Biochemist: How does an antibody grip a site that mixes exposed hydrophobic side chains, charges and bare loop backbone? Ours is on the lectin domain of rat C-type lectin domain family 2 member D5.

Target: VGNKCFYFNEIPSNWTLSQTLCKEQGAELARFDTEEELNFLRRYKGSSGYWFGLHRESSAHPWKWTDNTEYNNSVSIGGDEKHGFLSDNGFSSGRGYIVRKSICRKPNSY

Starting Fv: VH: QVQLQESGPGLVKPSETLSLTCTVSGYSIANLSYWNWIRQPFGKGLEWMGYILTKSVTEFNPSLKNRVTISRDTSKNQFSLKLSSVTAADTAVYYCARMDYGSEDNYWGQGTTVTVSS VL: DIQMTQSPSSLSASVGDRVTITCRASQDLEKQLNWYQQKPGKAPKLLIYYTDKLVSGVPSRFSGSGSGTDYTFTISSLQPEDIATYFCQQYATQLLTFGGGTKLEIK

Structural biologist: It has to cover the greasy parts while giving the polar groups partners. Every structure and binding outcome here is computed, not measured. Numbering is sequential along each chain; antibody residues are marked heavy or light, and all others are the target's.

Biochemist: The first step is heavy Y34W/light E30I. What do the original residues touch?

Structural biologist: Heavy Tyr34 rests on Ile11 and hydrogen-bonds to the Pro12 backbone. Light Glu30 lies against Ile98 and forms salt bridges with Arg95 and Arg100. The pair is predicted to be strongly deleterious and is dropped. No reliable pose emerges, though losing both the hydroxyl and the charge is a plausible cause.

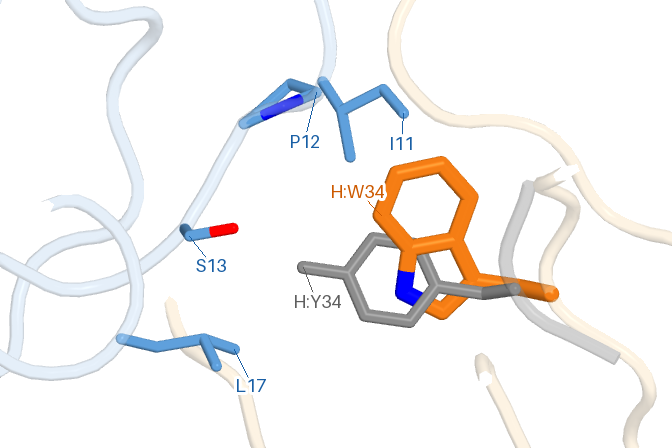
Heavy Y34W near Ile11, Pro12, Ser13 and Leu17, with the old side chain gray, the new one orange and target residues blue. Throughout, dashed lines are the polar contacts of just the one model drawn; the text counts only contacts that most of the models share.

Biochemist: What about heavy N31S/light D28I?

Structural biologist: Heavy Asn31 has no lasting contact, while light Asp28 packs and ion-pairs with Arg95. The variant ranks better and becomes the current lead. Light Ile28 still leans on Arg95, and its backbone hydrogen-bonds to Tyr97, which light Gln27 releases. Heavy Tyr101 gains Pro12 and Val99. Added packing may outweigh an exposed salt bridge, although heavy Ser31, also without steady contact, could contribute indirectly.

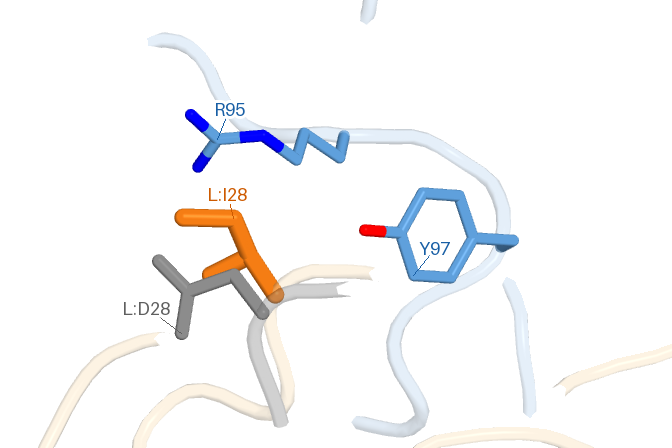
Light D28I beside Arg95 and Tyr97.

Biochemist: And heavy L53V, in CDR-H2?

Structural biologist: Heavy Leu53 sits against Leu21 on the target's helix. Shortening it is predicted to be neutral, so leucine stays. Valine loses that contact, while heavy Tyr34 gains a hydrogen bond to Ser13. The packing seems dispensable or compensated.

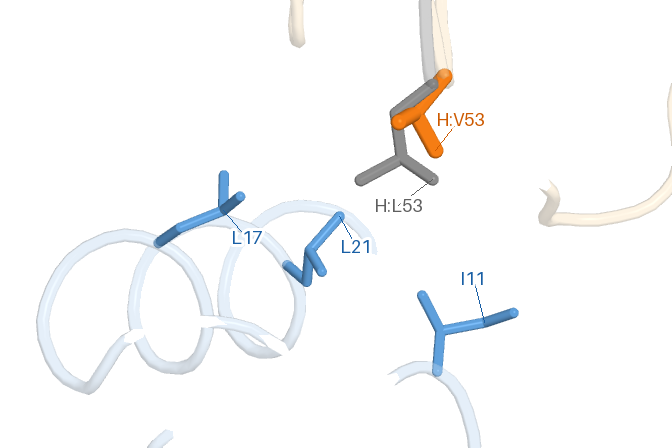
Heavy L53V with Ile11, Leu17 and Leu21.

Biochemist: What does light Q32R do?

Structural biologist: Light Gln32 hydrogen-bonds to the Val99 backbone. The mutant outperforms the current lead in silico and replaces it. Arginine keeps the bond and lays its long chain against Ile98, which apparently outweighs having the like-charged Arg100 nearby.

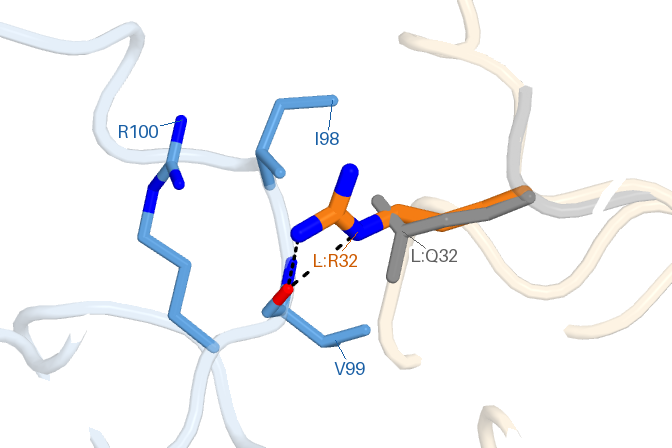
Light Q32R beside Ile98, Val99 and Arg100.

Biochemist: Next is heavy Y34S/Y51L.

Structural biologist: Heavy Tyr34 holds Ile11 and the Pro12 backbone, and heavy Tyr51 grazes Leu17. This version is predicted to bind worse and is set aside. Neither replacement keeps a steady contact. Heavy Val57 gains Leu21, but heavy Tyr101 leaves Val99 and light Gln94 stops packing against Asn14. Serine is probably too short to do the tyrosine's job, though the two mutations can't be separated.

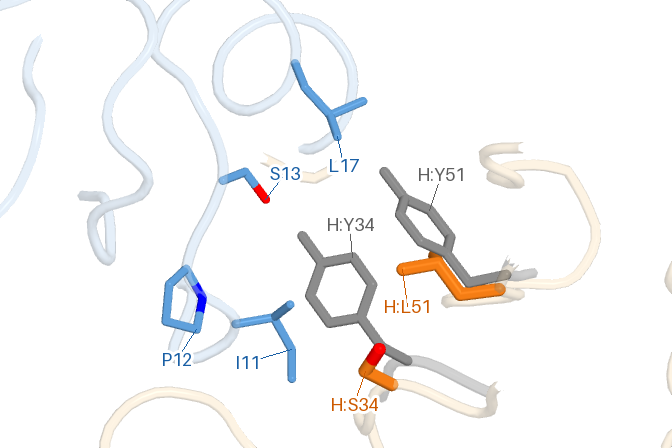
Heavy Y34S/Y51L with Ile11, Pro12, Ser13 and Leu17.

Biochemist: How about heavy Y34F/light R32K?

Structural biologist: Both originals combine packing with a bond to target backbone: heavy Tyr34 at Ile11 and Pro12, light Arg32 at Ile98 and Val99. The variant ranks worse, and the current lead stands. Both replacements still pack, but both hydrogen bonds vanish. Some new packing appears elsewhere, so the missing bonds are the likely cost.

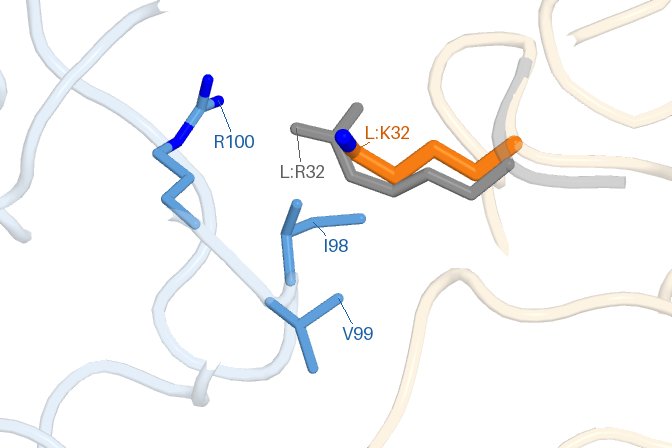
Light R32K near Ile98, Val99 and Arg100.

Biochemist: And light Y91R/A92R, in CDR-L3?

Structural biologist: Light Tyr91 brushes Val99, and light Ala92 pairs with it backbone to backbone. Predicted binding is far worse, so neither is kept. There is no trustworthy pose to inspect, but two arginines might crowd that pairing or repel the basic loop.

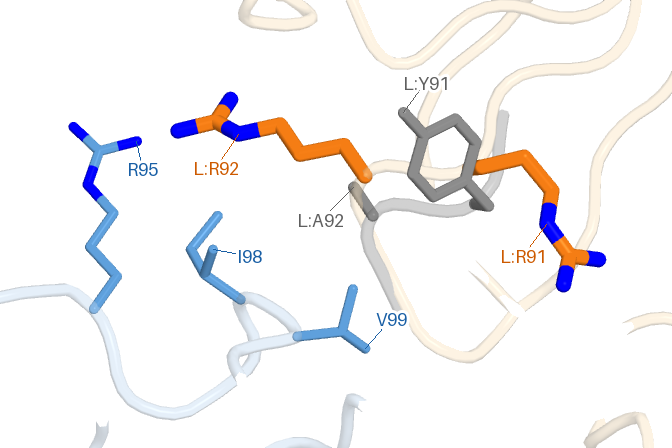
Light A92R/Y91R with Arg95, Ile98 and Val99.

Biochemist: What happens with heavy S56R/light R32T?

Structural biologist: Heavy Ser56 only skims Glu24 in this model, while light Arg32 engages Ile98 and the Val99 backbone. The pair underperforms in silico and is discarded. Heavy Arg56 forms no salt bridge with Glu24. Light Thr32 hardly reaches Ile98 and loses the hydrogen bond, suggesting that length matters there.

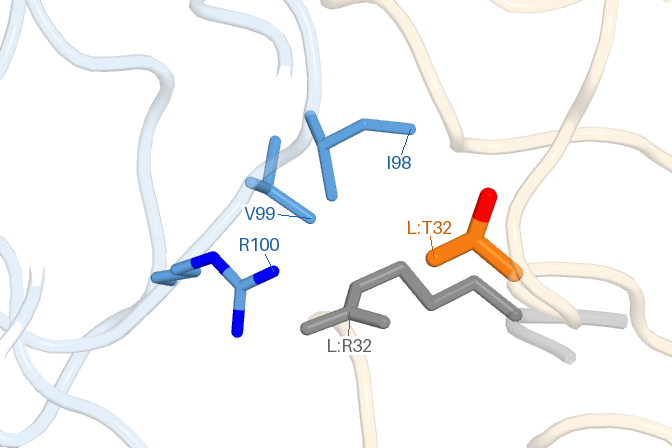
Light R32T near Ile98, Val99 and Arg100.

Biochemist: Then comes heavy Y101R/light Y91R.

Structural biologist: Heavy Tyr101, in CDR-H3, lies against Pro12 and Val99, and light Tyr91 just meets Val99. The combination is predicted to be beneficial and becomes the current lead. Heavy Arg101 keeps only Val99 and light Arg91 remains marginal, so the contacts don't explain the gain. Since light Arg91 is tolerated here, suspicion for the earlier collapse shifts toward light A92R.

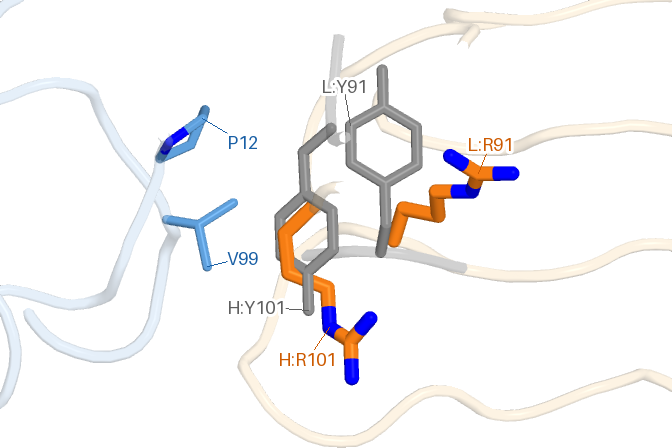
Heavy Y101R/light Y91R with Pro12 and Val99.

Biochemist: What about heavy V57I?

Structural biologist: Heavy Val57 nestles against Leu17. The mutant ranks about the same and isn't adopted. Isoleucine makes the same contact, while heavy Ser56 loses the hydrogen bond it has to Glu24 in the current lead. The extra carbon seems to add little.

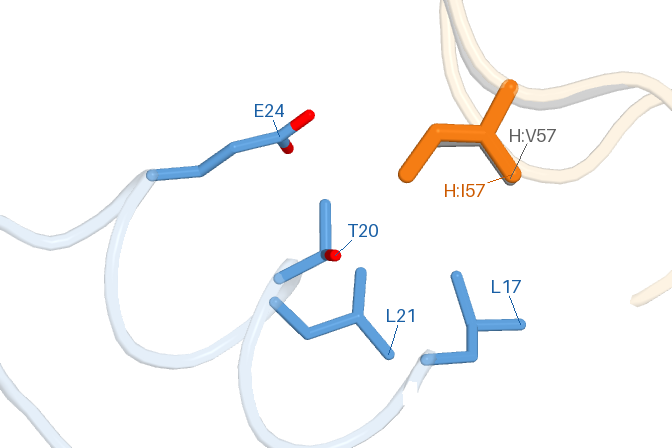
Heavy V57I with Leu17, Thr20, Leu21 and Glu24.

Biochemist: And heavy T54Y/light Q94N?

Structural biologist: Heavy Thr54 lightly touches Leu21 and Glu24. Light Gln94 lies along Ser13 and Asn14, bonding to the latter's backbone. The design ranks far worse and is dropped. The shorter light Asn94 loses that bond and makes only glancing contacts. Heavy Tyr54 lands on Ile11, which heavy Tyr34 no longer packs against, and the heavy chain loses its hold on Leu21 and Glu24. Either displacement by the ring or the shortened amide could be responsible.

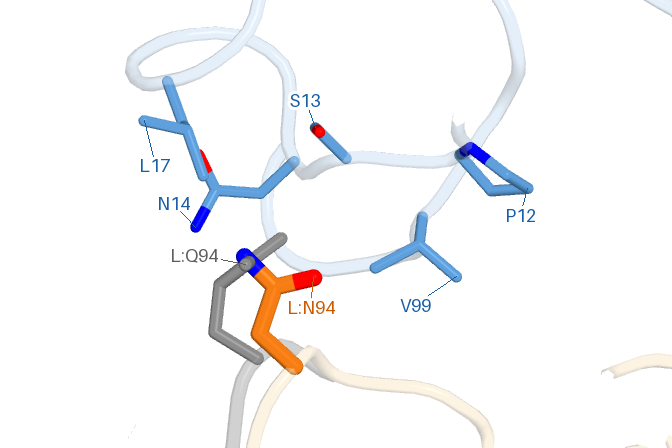
Light Q94N with Pro12, Ser13, Asn14, Leu17 and Val99.

Biochemist: How does heavy D100N/light R91Y fare?

Structural biologist: Heavy Asp100 grazes Ile11, as light Arg91 does Val99. The change is predicted to be neutral, leaving the current lead in place. Both replacements stay peripheral, and heavy Arg101 shifts from Val99 to Pro12. This hints that heavy Y101R drove the earlier gain, although heavy D100N clouds the comparison.

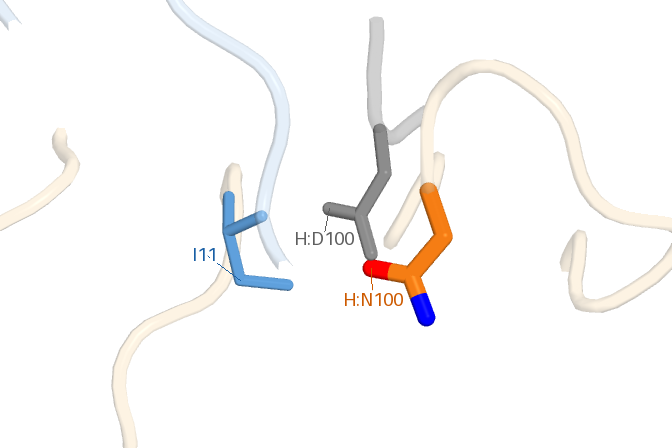
Heavy D100N beside Ile11.

Biochemist: Suppose we take heavy V57I/D100N together?

Structural biologist: Heavy Val57 covers Leu17, and heavy Asp100 is at the fringe of Ile11. The ranking is essentially unchanged, so neither is carried forward. Their contacts persist, heavy Tyr34 gains a bond to Ser13, and light Gln94 stops packing there. Both positions appear to tolerate conservative swaps.

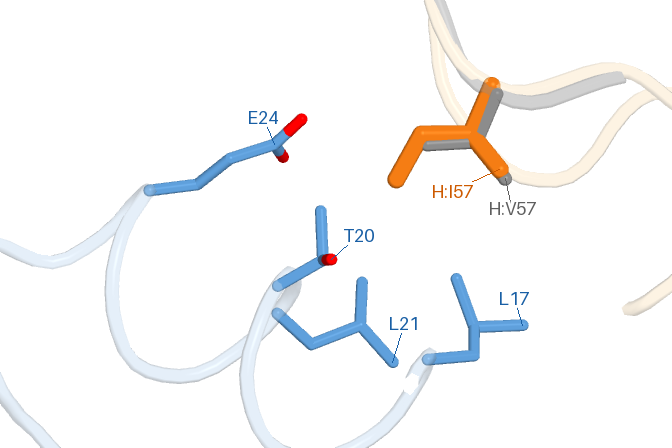
Heavy V57I near Leu17, Thr20, Leu21 and Glu24.

Biochemist: What of heavy Y34P/light L29G?

Structural biologist: Heavy Tyr34 contacts Ile11 and the Pro12 backbone, while light Leu29 scarcely meets Ile98. The result is predicted to be severely deleterious and is rejected. No convincing pose forms. Proline removes the phenol, and either proline or glycine could distort its loop.

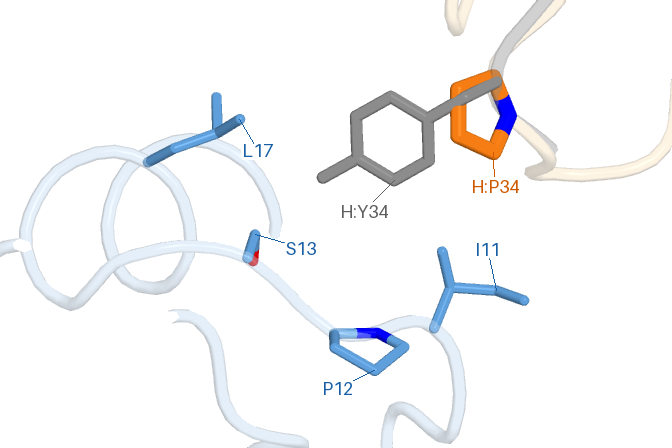
Heavy Y34P laid onto the earlier design's pose, with Ile11, Pro12, Ser13 and Leu17.

Biochemist: And heavy R101V/light T93F?

Structural biologist: Heavy Arg101 rests on Val99, and light Thr93 on Tyr97. The variant is predicted to bind worse, so both originals stay. Heavy Val101 touches Pro12 instead, light Phe93 still meets Tyr97, and heavy Tyr34 adds a bond to Ser13. The contacts offer no clear explanation.

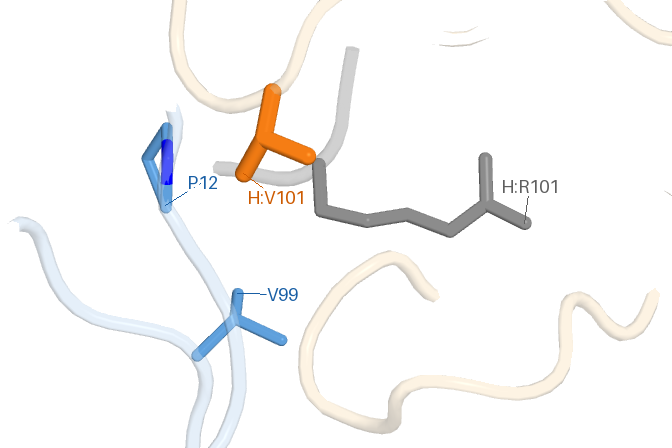
Heavy R101V with Pro12 and Val99.

Biochemist: Which design comes out on top?

Structural biologist: The one carrying heavy N31S/Y101R and light D28I/Q32R/Y91R. It ranks far better than the start, with a confidently predicted interface.

Its sequence: VH: QVQLQESGPGLVKPSETLSLTCTVSGYSIASLSYWNWIRQPFGKGLEWMGYILTKSVTEFNPSLKNRVTISRDTSKNQFSLKLSSVTAADTAVYYCARMDRGSEDNYWGQGTTVTVSS VL: DIQMTQSPSSLSASVGDRVTITCRASQILEKRLNWYQQKPGKAPKLLIYYTDKLVSGVPSRFSGSGSGTDYTFTISSLQPEDIATYFCQQRATQLLTFGGGTKLEIK

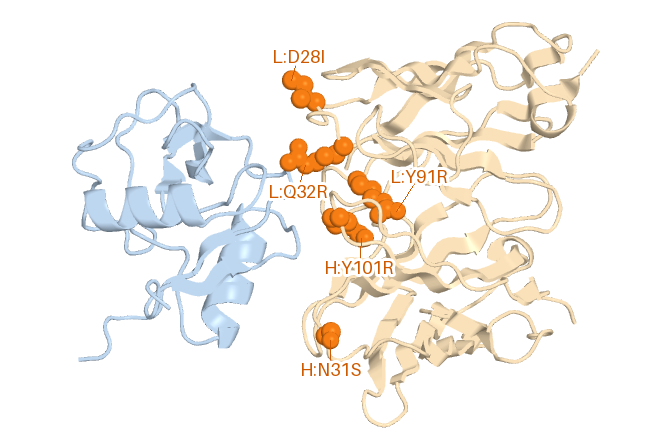
The final complex, with the target pale blue, the binder pale orange and side chains that differ from the start as orange spheres.

Biochemist: So what does this target want from a binder?

Structural biologist: The predictions favor side chains that pack while also hydrogen-bonding to its loop backbone: tyrosine at heavy 34, arginine at light 32 and glutamine at light 94. Light Ala92 adds a backbone pairing with Val99. Around them, the best model has light Glu30 countering Arg95 and Arg100, light Ile28 against Arg95, heavy Arg101 on Val99 and heavy Leu32 on Ile11. Modest aliphatic residues suffice at heavy 53 and 57, facing the helix.

The predictions discourage replacing heavy Tyr34, shortening light Arg32 or light Gln94, removing the charge at light 30, and adding bulk at light 92 or heavy 54. Those warnings come from paired mutations, so each position's share remains uncertain.